# Substitutions in a minibinder against a Pedobacter DUF433 protein

The binder covers a largely hydrophobic surface on a DUF433 domain-containing protein from Pedobacter, formed by several helices and the C-terminal tail, with a few charged side chains along the way. It has 90 residues and meets this surface with helices 1 and 3. All structures and binding effects here come from computed models of the complex, not from measurements.

Target sequence: MKSQESKLLERITFIPGLMGGKPTIRGNRFTVIDIMELLSSGMTHEQILEEHPILEADDIKAALVFSTKQLRDEYVSSPVFQTIQKYNFVLKFPAINLQEI

Starting binder: SSKKEKYIKIIEHMIDTLKELKPEIGDEPLKDAFNRLIEESEELLEKVKNPKEDDDSDIFMEFIIIKAIYKFAKLFVAFMESKEEEEEEE

Predicted structure:
């Protein structure tokens, strides 16, 4: 059985020639970044759905889940994370693997 | 829950670390960046401790938290590079 998160991520599409291959929503001309910009501007989920009828509530959730996963993956793979781990004992900063939270 | 408590502890530790390291910064732009992240993290901590009532708000909050953790890591690296530069003044 697929997790709720896994089912949401199926809504994220990568189609050559559509929006330059950027992550899009169910094959529409609407990107994950477009949704994140709307959220960052202060719009509620309800306002976004009213303004953009092509979108569904789970599309917004999918964009959030995708963006968070991408950021966690980038951080864990980064030289920045390796540096933090090197100094973990000195800083007493917990070496938490963000992919496991 | 358990995840919320982990985020609170992480954010509190970030704030404490930033405040501890800030006096050692000679570079004013870096010190300003530390100050801004401290302010952002304190506001974030308050929101995490006093959440809004819906799950959609929780999902967006998590994105903001992870972004703050990444900003912290970048500033820490910048701090360490600043200190290595000072040690090379022989």

Every substitution is in the binder, and target residues are labelled as such. Each mutant is built on and compared with the reference, the best design so far, which at first is the starting binder.

## 1. Positions 10 and 63

The first mutant changes isoleucine 10 to methionine and phenylalanine 63 to alanine. Ile10 rests on target Phe93 and Ile96, and Phe63 on target Met36, Ser67 and Leu71.

Predicted binding is weaker, with no reliable placement of the binder. Removing the ring probably leaves a gap, though methionine may share the blame.

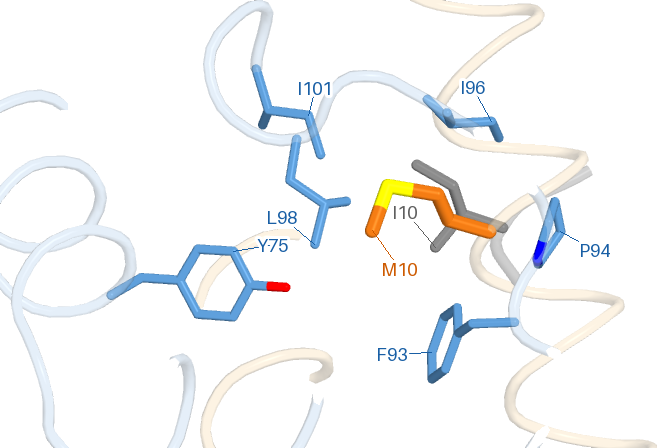
Isoleucine 10 (gray, old) to methionine (orange, new), with target residues including Phe93 and Ile96 in blue. These views use one predicted model apiece and draw its polar contacts as dashes; the text follows the consensus of the predictions, so the two can differ.

## 2. Positions 3 and 63

Next come lysine 3 to valine and phenylalanine 63 to lysine. Lys3 hydrogen-bonds to the backbone of target Ile101 but lies near the like-charged target Arg72, while Phe63 covers the patch around target Met36.

The pair is predicted to impair binding. The pose is uncertain, but burying a charge at 63 plausibly costs more than removing one at 3 saves.

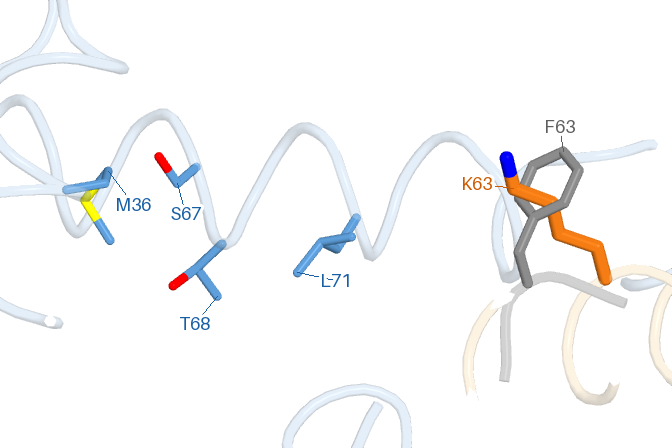
Phenylalanine 63 to lysine, with target Met36, Ser67, Thr68 and Leu71.

## 3. Position 66

Isoleucine 66 to histidine replaces a side chain nestled among target Leu71, Arg72 and Leu98.

Predicted binding is reduced, and no dependable pose emerges. A flat, polar imidazole likely suits the two leucines less well than a branched hydrocarbon does.

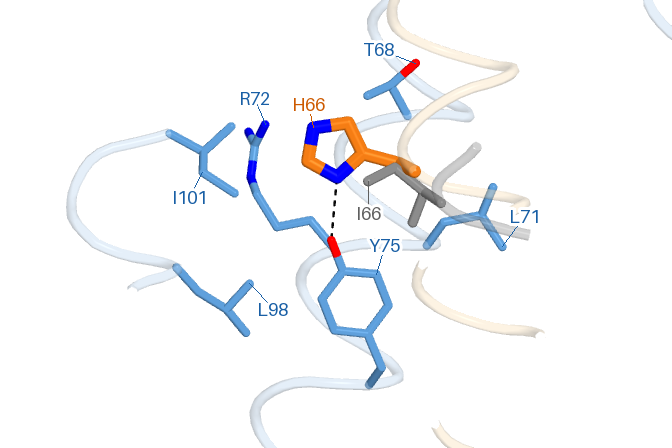
Isoleucine 66 to histidine, near target Leu71, Arg72 and Leu98.

## 4. Position 55

Aspartate 55 to glutamate lengthens a helix 3 residue that has no consistent target contact.

This is predicted to improve binding, and the mutant becomes the reference. Glu55 forms a salt bridge with target Lys61, which binder Ile59 now touches too. The extra methylene probably supplies the reach needed in this pose.

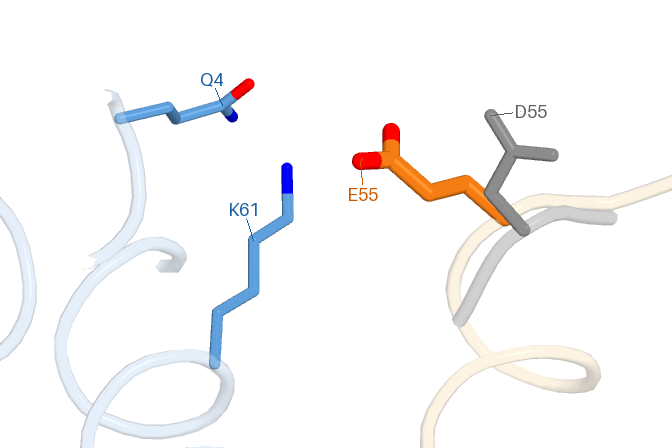
Aspartate 55 to glutamate, with target Gln4 and Lys61.

## 5. Positions 65 and 70

This mutant combines isoleucine 65 to valine with tyrosine 70 to isoleucine. Ile65 has no regular target partner, whereas Tyr70 spans target Leu71, Glu74, Tyr75 and Val80.

Predicted binding is much weaker, and the binder cannot be placed with confidence. Shrinking both residues may remove too much packing from this reference.

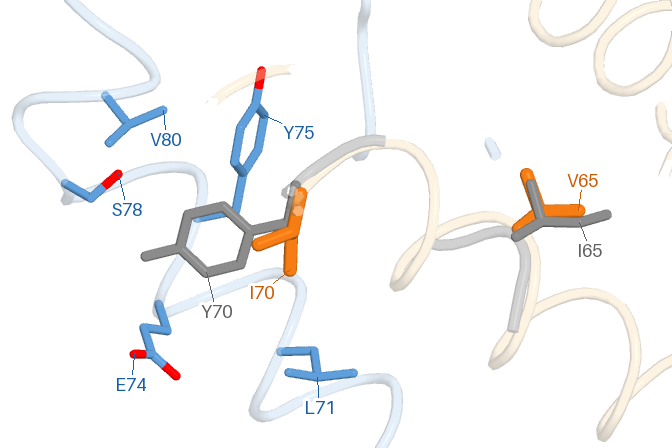
Tyrosine 70 to isoleucine and isoleucine 65 to valine, with target Leu71 and Tyr75.

## 6. Positions 63 and 70

Phenylalanine 63 to methionine accompanies tyrosine 70 to phenylalanine. Phe63 currently meets target Met36, Ser67 and Thr68, and Tyr70 lies across the patch around target Tyr75.

The mutant is far inferior by the score and lacks a trustworthy pose. Both replacements are hydrophobic, so the loss may reflect the missing ring at 63, the missing hydroxyl at 70, or both.

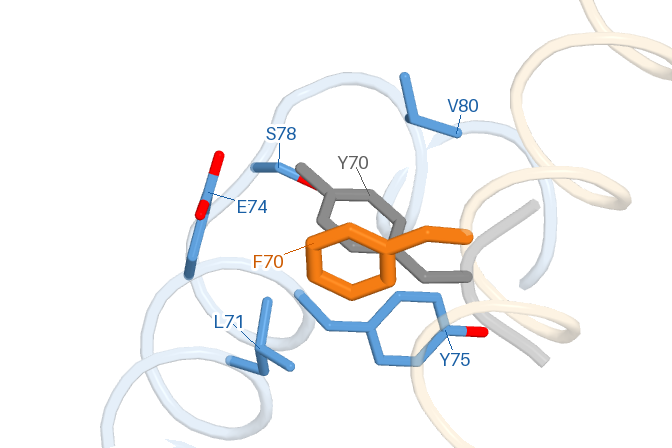
Tyrosine 70 to phenylalanine, near target Glu74, Tyr75 and Ser78.

## 7. Positions 55 and 62

Glutamate 55 to arginine and glutamate 62 to glutamine replace the salt-bridge partners of target Lys61 and Arg72, respectively.

Predicted binding is stronger, and both substitutions carry forward. Arg55 touches target Gly42 and Gln62 touches target Ile101, while binder Met14 and Tyr70 pick up target Phe93 and Ser78, respectively. Binder Lys3 no longer sits near target Arg72, although hydrogen bonds to target Arg72 and His45 disappear. Added packing and reduced repulsion may outweigh the lost polar contacts, but neither substitution can be credited alone.

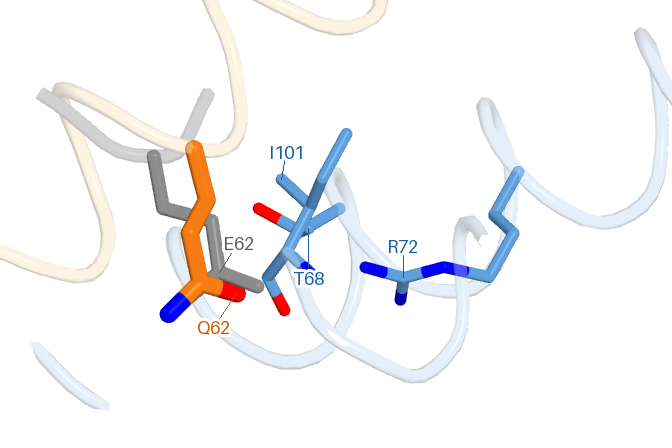
Glutamate 62 to glutamine, with target Thr68, Arg72 and Ile101.

## 8. Positions 66 and 69

The substitutions are isoleucine 66 to valine and isoleucine 69 to tyrosine. Ile66 contacts target Leu71 and Arg72, and Ile69 contacts target Tyr75 and Ile96.

The mutant is predicted to bind much more weakly, with no clear pose. Trimming one side chain and enlarging another a turn away may spoil the fit of the helix.

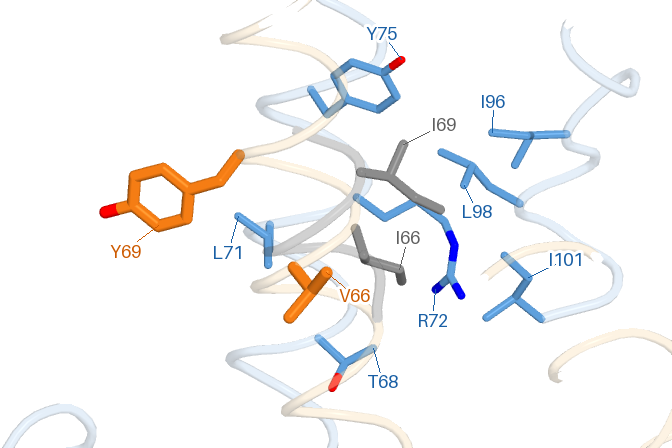
Isoleucine 69 to tyrosine and isoleucine 66 to valine, overlaid on the reference pose near target Leu71, Tyr75 and Ile96.

## 9. Positions 10, 62, 70 and 76

Four substitutions arrive together: isoleucine 10 to histidine, glutamine 62 to valine, tyrosine 70 to isoleucine and phenylalanine 76 to isoleucine. Ile10 touches target Ile96, and Gln62 target Ile101. Tyr70 covers target Leu71, Glu74, Tyr75 and Ser78, while Phe76 meets target Ile84, Tyr87 and Leu91.

The mutant is predicted to bind more tightly and becomes the reference, in a shifted pose. His10 hydrogen-bonds to the backbone of target Ala95, and Val62 only grazes target Ile101. Ile70 sits against target Leu71, Tyr75 and Leu98, and Ile76 against target Phe93 and Ile96. Binder Thr17 and Leu21 take over from His13 and Met14 on target Phe93.

The gain plausibly comes from a better fit to the target's tail. Ile70 was also part of mutant 5, so its value seems to depend on the residues around it.

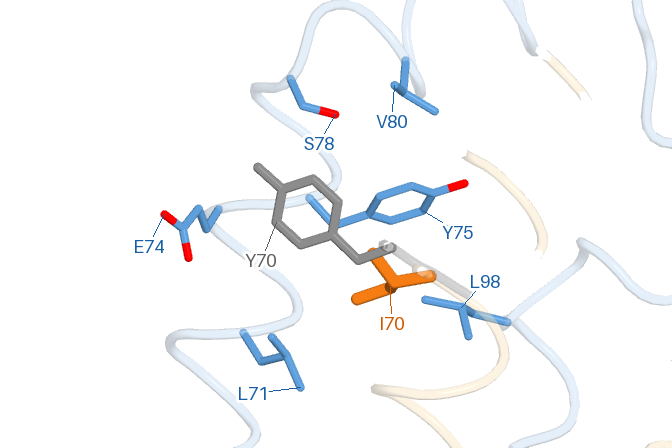
Tyrosine 70 to isoleucine, among target Leu71, Tyr75 and Leu98.

## 10. Positions 60, 72, 73 and 77

This mutant takes phenylalanine 60 to valine, phenylalanine 72 to arginine, alanine 73 to isoleucine and valine 77 to methionine. In that order, the old residues touch target Leu39 and Leu64; Ala95 and Ile96; Tyr75 and Ile96; and Thr83, Ile84 and Phe89.

Predicted binding is sharply reduced. With no reliable pose, lost aromatic packing, a buried charge and crowding all remain possible causes.

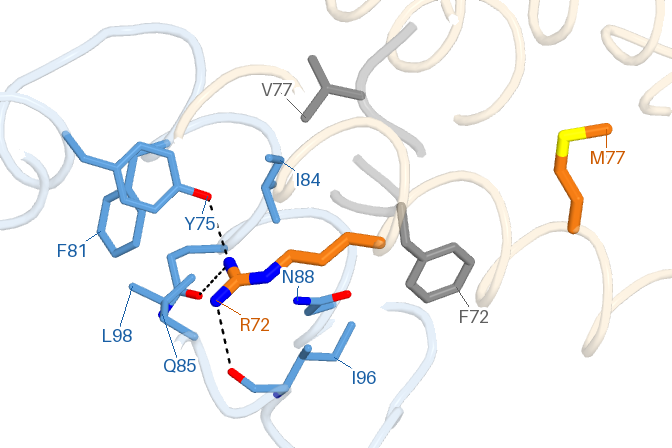
Phenylalanine 72 to arginine and valine 77 to methionine, with target Tyr75, Ile84 and Ile96.

## 11. Positions 57, 70, 73 and 76

Serine 57 to asparagine joins isoleucine 70 to arginine, alanine 73 to isoleucine and isoleucine 76 to lysine. Ser57 just brushes target His45, while the others cover target Leu71, Tyr75, Phe93, Ile96 and Leu98.

The set is predicted to impair binding severely, leaving the pose unresolved. Two charges facing a nonpolar surface are a likely reason, since they would shed water with little in return.

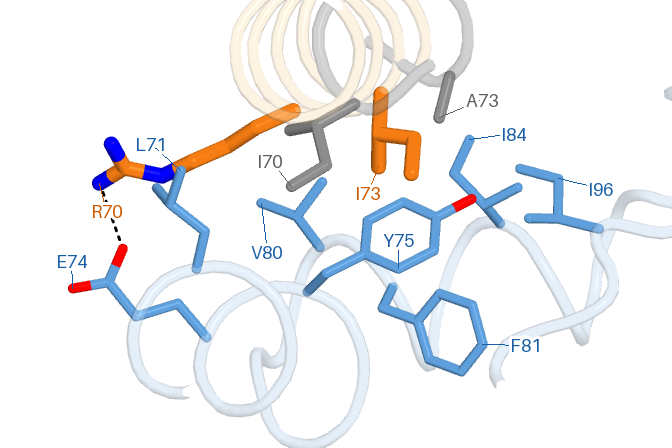
Alanine 73 to isoleucine and isoleucine 70 to arginine, near target Leu71, Tyr75 and Ile96.

## 12. Position 56

Aspartate 56 to isoleucine alters a residue that leans on target His45 and forms a salt bridge with target Lys61.

Predicted binding is far weaker. Ile56 still touches target His45 but cannot pair with the lysine, and binder His13 loses target Pro94. This single substitution suggests that the charge matters here.

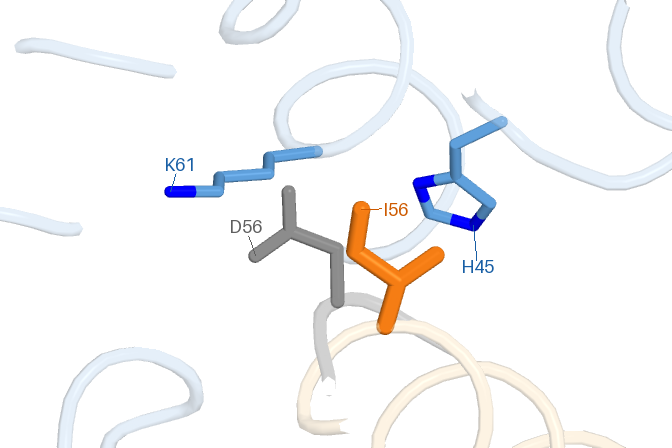
Aspartate 56 to isoleucine, with target His45 and Lys61.

## 13. Positions 21 and 74

Leucine 21 to phenylalanine is paired with lysine 74 to arginine. Leu21 meets target Phe93, and Lys74 meets target Val80.

By the score, this mutant is far inferior, and its placement is uncertain. Both substitutions keep the general chemistry, so extra bulk may be responsible, but there are no contacts to confirm it.

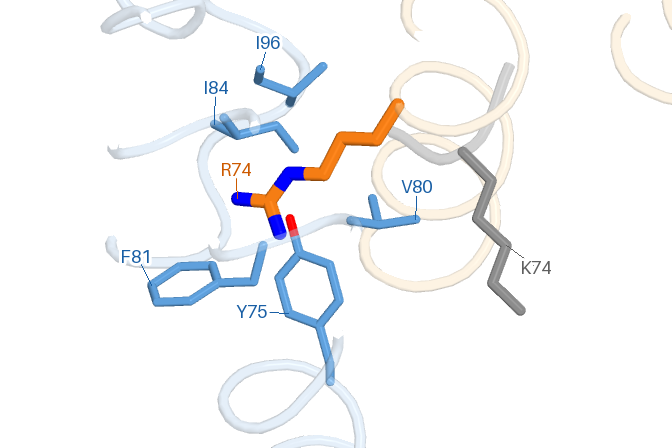
Lysine 74 to arginine, overlaid on the reference pose near target Val80 and Phe81.

## 14. Position 55

Arginine 55 to glutamate reverses the charge of a residue that now has no lasting target contact.

Predicted binding is essentially unchanged, and the reference keeps Arg55. Glu55 finds no partner either, perhaps because binder Asp56 now engages target Lys61.

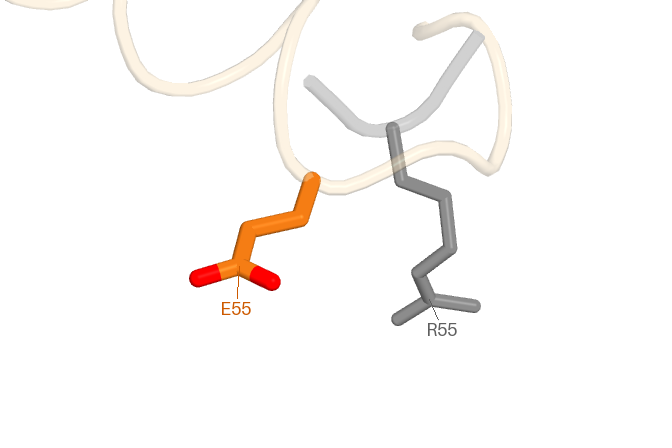
Arginine 55 to glutamate, with no target residue close enough to draw.

## 15. Position 7

Tyrosine 7 to glutamate replaces a helix 1 ring that rests on target Ile101.

Predicted binding is greatly reduced, with no convincing pose. Glutamate probably covers isoleucine poorly, and the carboxylate at the target's C-terminus might repel it.

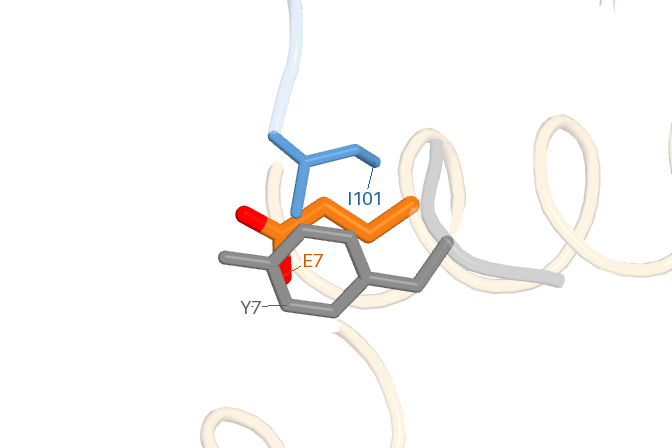
Tyrosine 7 to glutamate, overlaid on the reference pose beside target Ile101.

## 16. Positions 66 and 69

Isoleucine 66 to valine and isoleucine 69 to tyrosine return on the newer reference. Both isoleucines now touch target Leu98 and Ile101. Ile66 also meets target Leu71 and Arg72, and Ile69 target Ile96.

Again the pair is predicted to bind far more weakly. Val66 trades target Leu98 for Thr68, and Tyr69 loses target Ile101. Helix 3 gains some packing elsewhere, but His10 loses its hydrogen bond and Leu21 leaves target Phe93, suggesting that the altered fit loosens helix 1's hold on the tail.

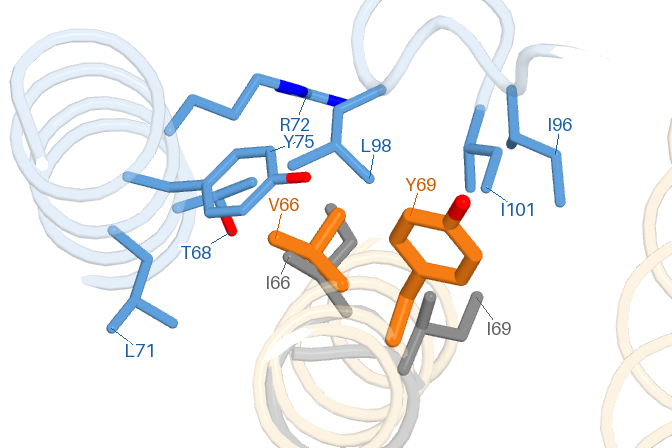
Isoleucine 66 to valine and isoleucine 69 to tyrosine, with target Ile96, Leu98 and Ile101.

## 17. Positions 17, 59, 69 and 80

The substitutions are threonine 17 to proline, isoleucine 59 to threonine, isoleucine 69 to glutamate and methionine 80 to glutamine. In order, the old residues touch target Phe93; Lys61 and Leu64; Ile96, Leu98 and Ile101; and Phe89 and Phe93.

Predicted binding is much weaker, and the pose shifts. Thr59 gains a backbone hydrogen bond with target Thr68 and Gln80 moves to target Tyr87, but His10 and His13 leave target Ala95. Glu69 puts a charge against target Tyr75, Ile96 and Leu98, which is probably costly, and proline may distort helix 1.

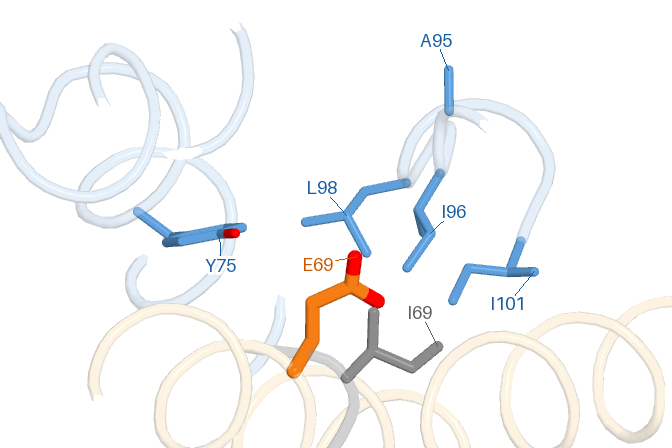
Isoleucine 69 to glutamate, among target Tyr75, Ile96 and Leu98.

## 18. Positions 57, 60, 66 and 73

This mutant changes serine 57 to valine, phenylalanine 60 to tyrosine, isoleucine 66 to phenylalanine and alanine 73 to asparagine. Ser57 skims target His45, and Phe60 covers target Leu39 and Leu64. Ile66 lies between target Leu71 and the tail, and Ala73 against target Tyr75 and Ile96.

The combination is predicted to impair binding greatly and gives no reliable pose. Larger or more polar side chains may not fit these hydrophobic sites.

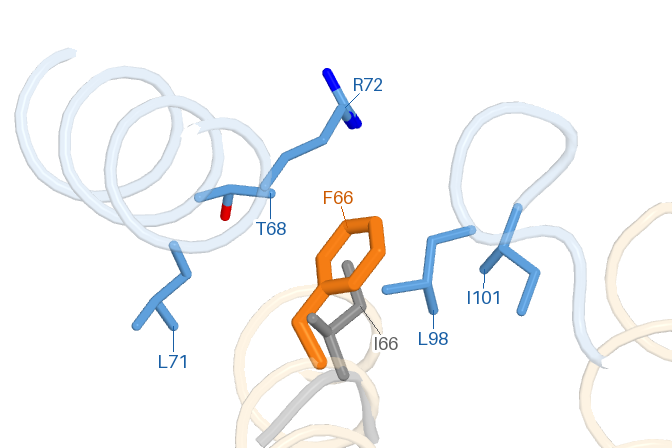
Isoleucine 66 to phenylalanine, near target Leu71, Arg72 and Leu98.

## What the predictions favor

The best design is mutant 9, far superior to the start by the score and with a confidently modelled interface. It differs from the starting binder by His10, Arg55, Val62, Ile70 and Ile76.

Final binder: SSKKEKYIKHIEHMIDTLKELKPEIGDEPLKDAFNRLIEESEELLEKVKNPKEDRDSDIFMVFIIIKAIIKFAKLIVAFMESKEEEEEEE

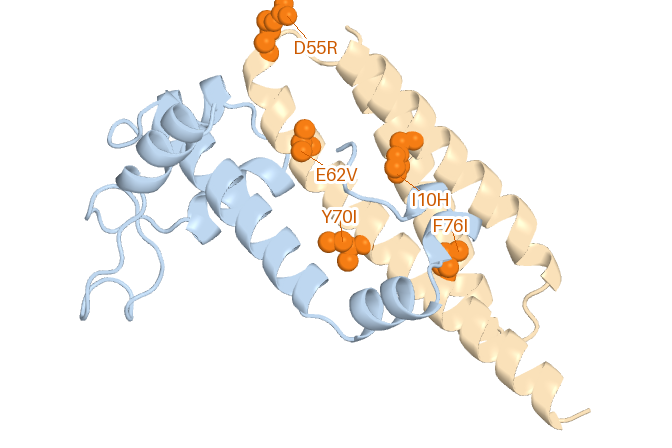
The final complex, with the target pale blue, the binder pale orange and side chains changed from the start as orange spheres.

The predictions favor a continuous hydrophobic face on helix 3. Aromatic Phe60 and Phe63 cover the target's helices, while branched Ile66, Ile69, Ile70 and Ile76 hold its tail, alongside Phe72, a small Ala73, Val77 and Met80. Most of these changed only in combination, so their individual preferences are tentative.

Around that face, the models favor a ring at 7 against target Ile101, a hydrogen-bonding residue at 10 for the backbone of target Ala95, and an acid at 56 for target Lys61. Position 55 accepts either charge in the final pose. The predictions argue against charged or polar groups on the hydrophobic face, against losing the ring at 63, and against shrinking 66 while enlarging 69.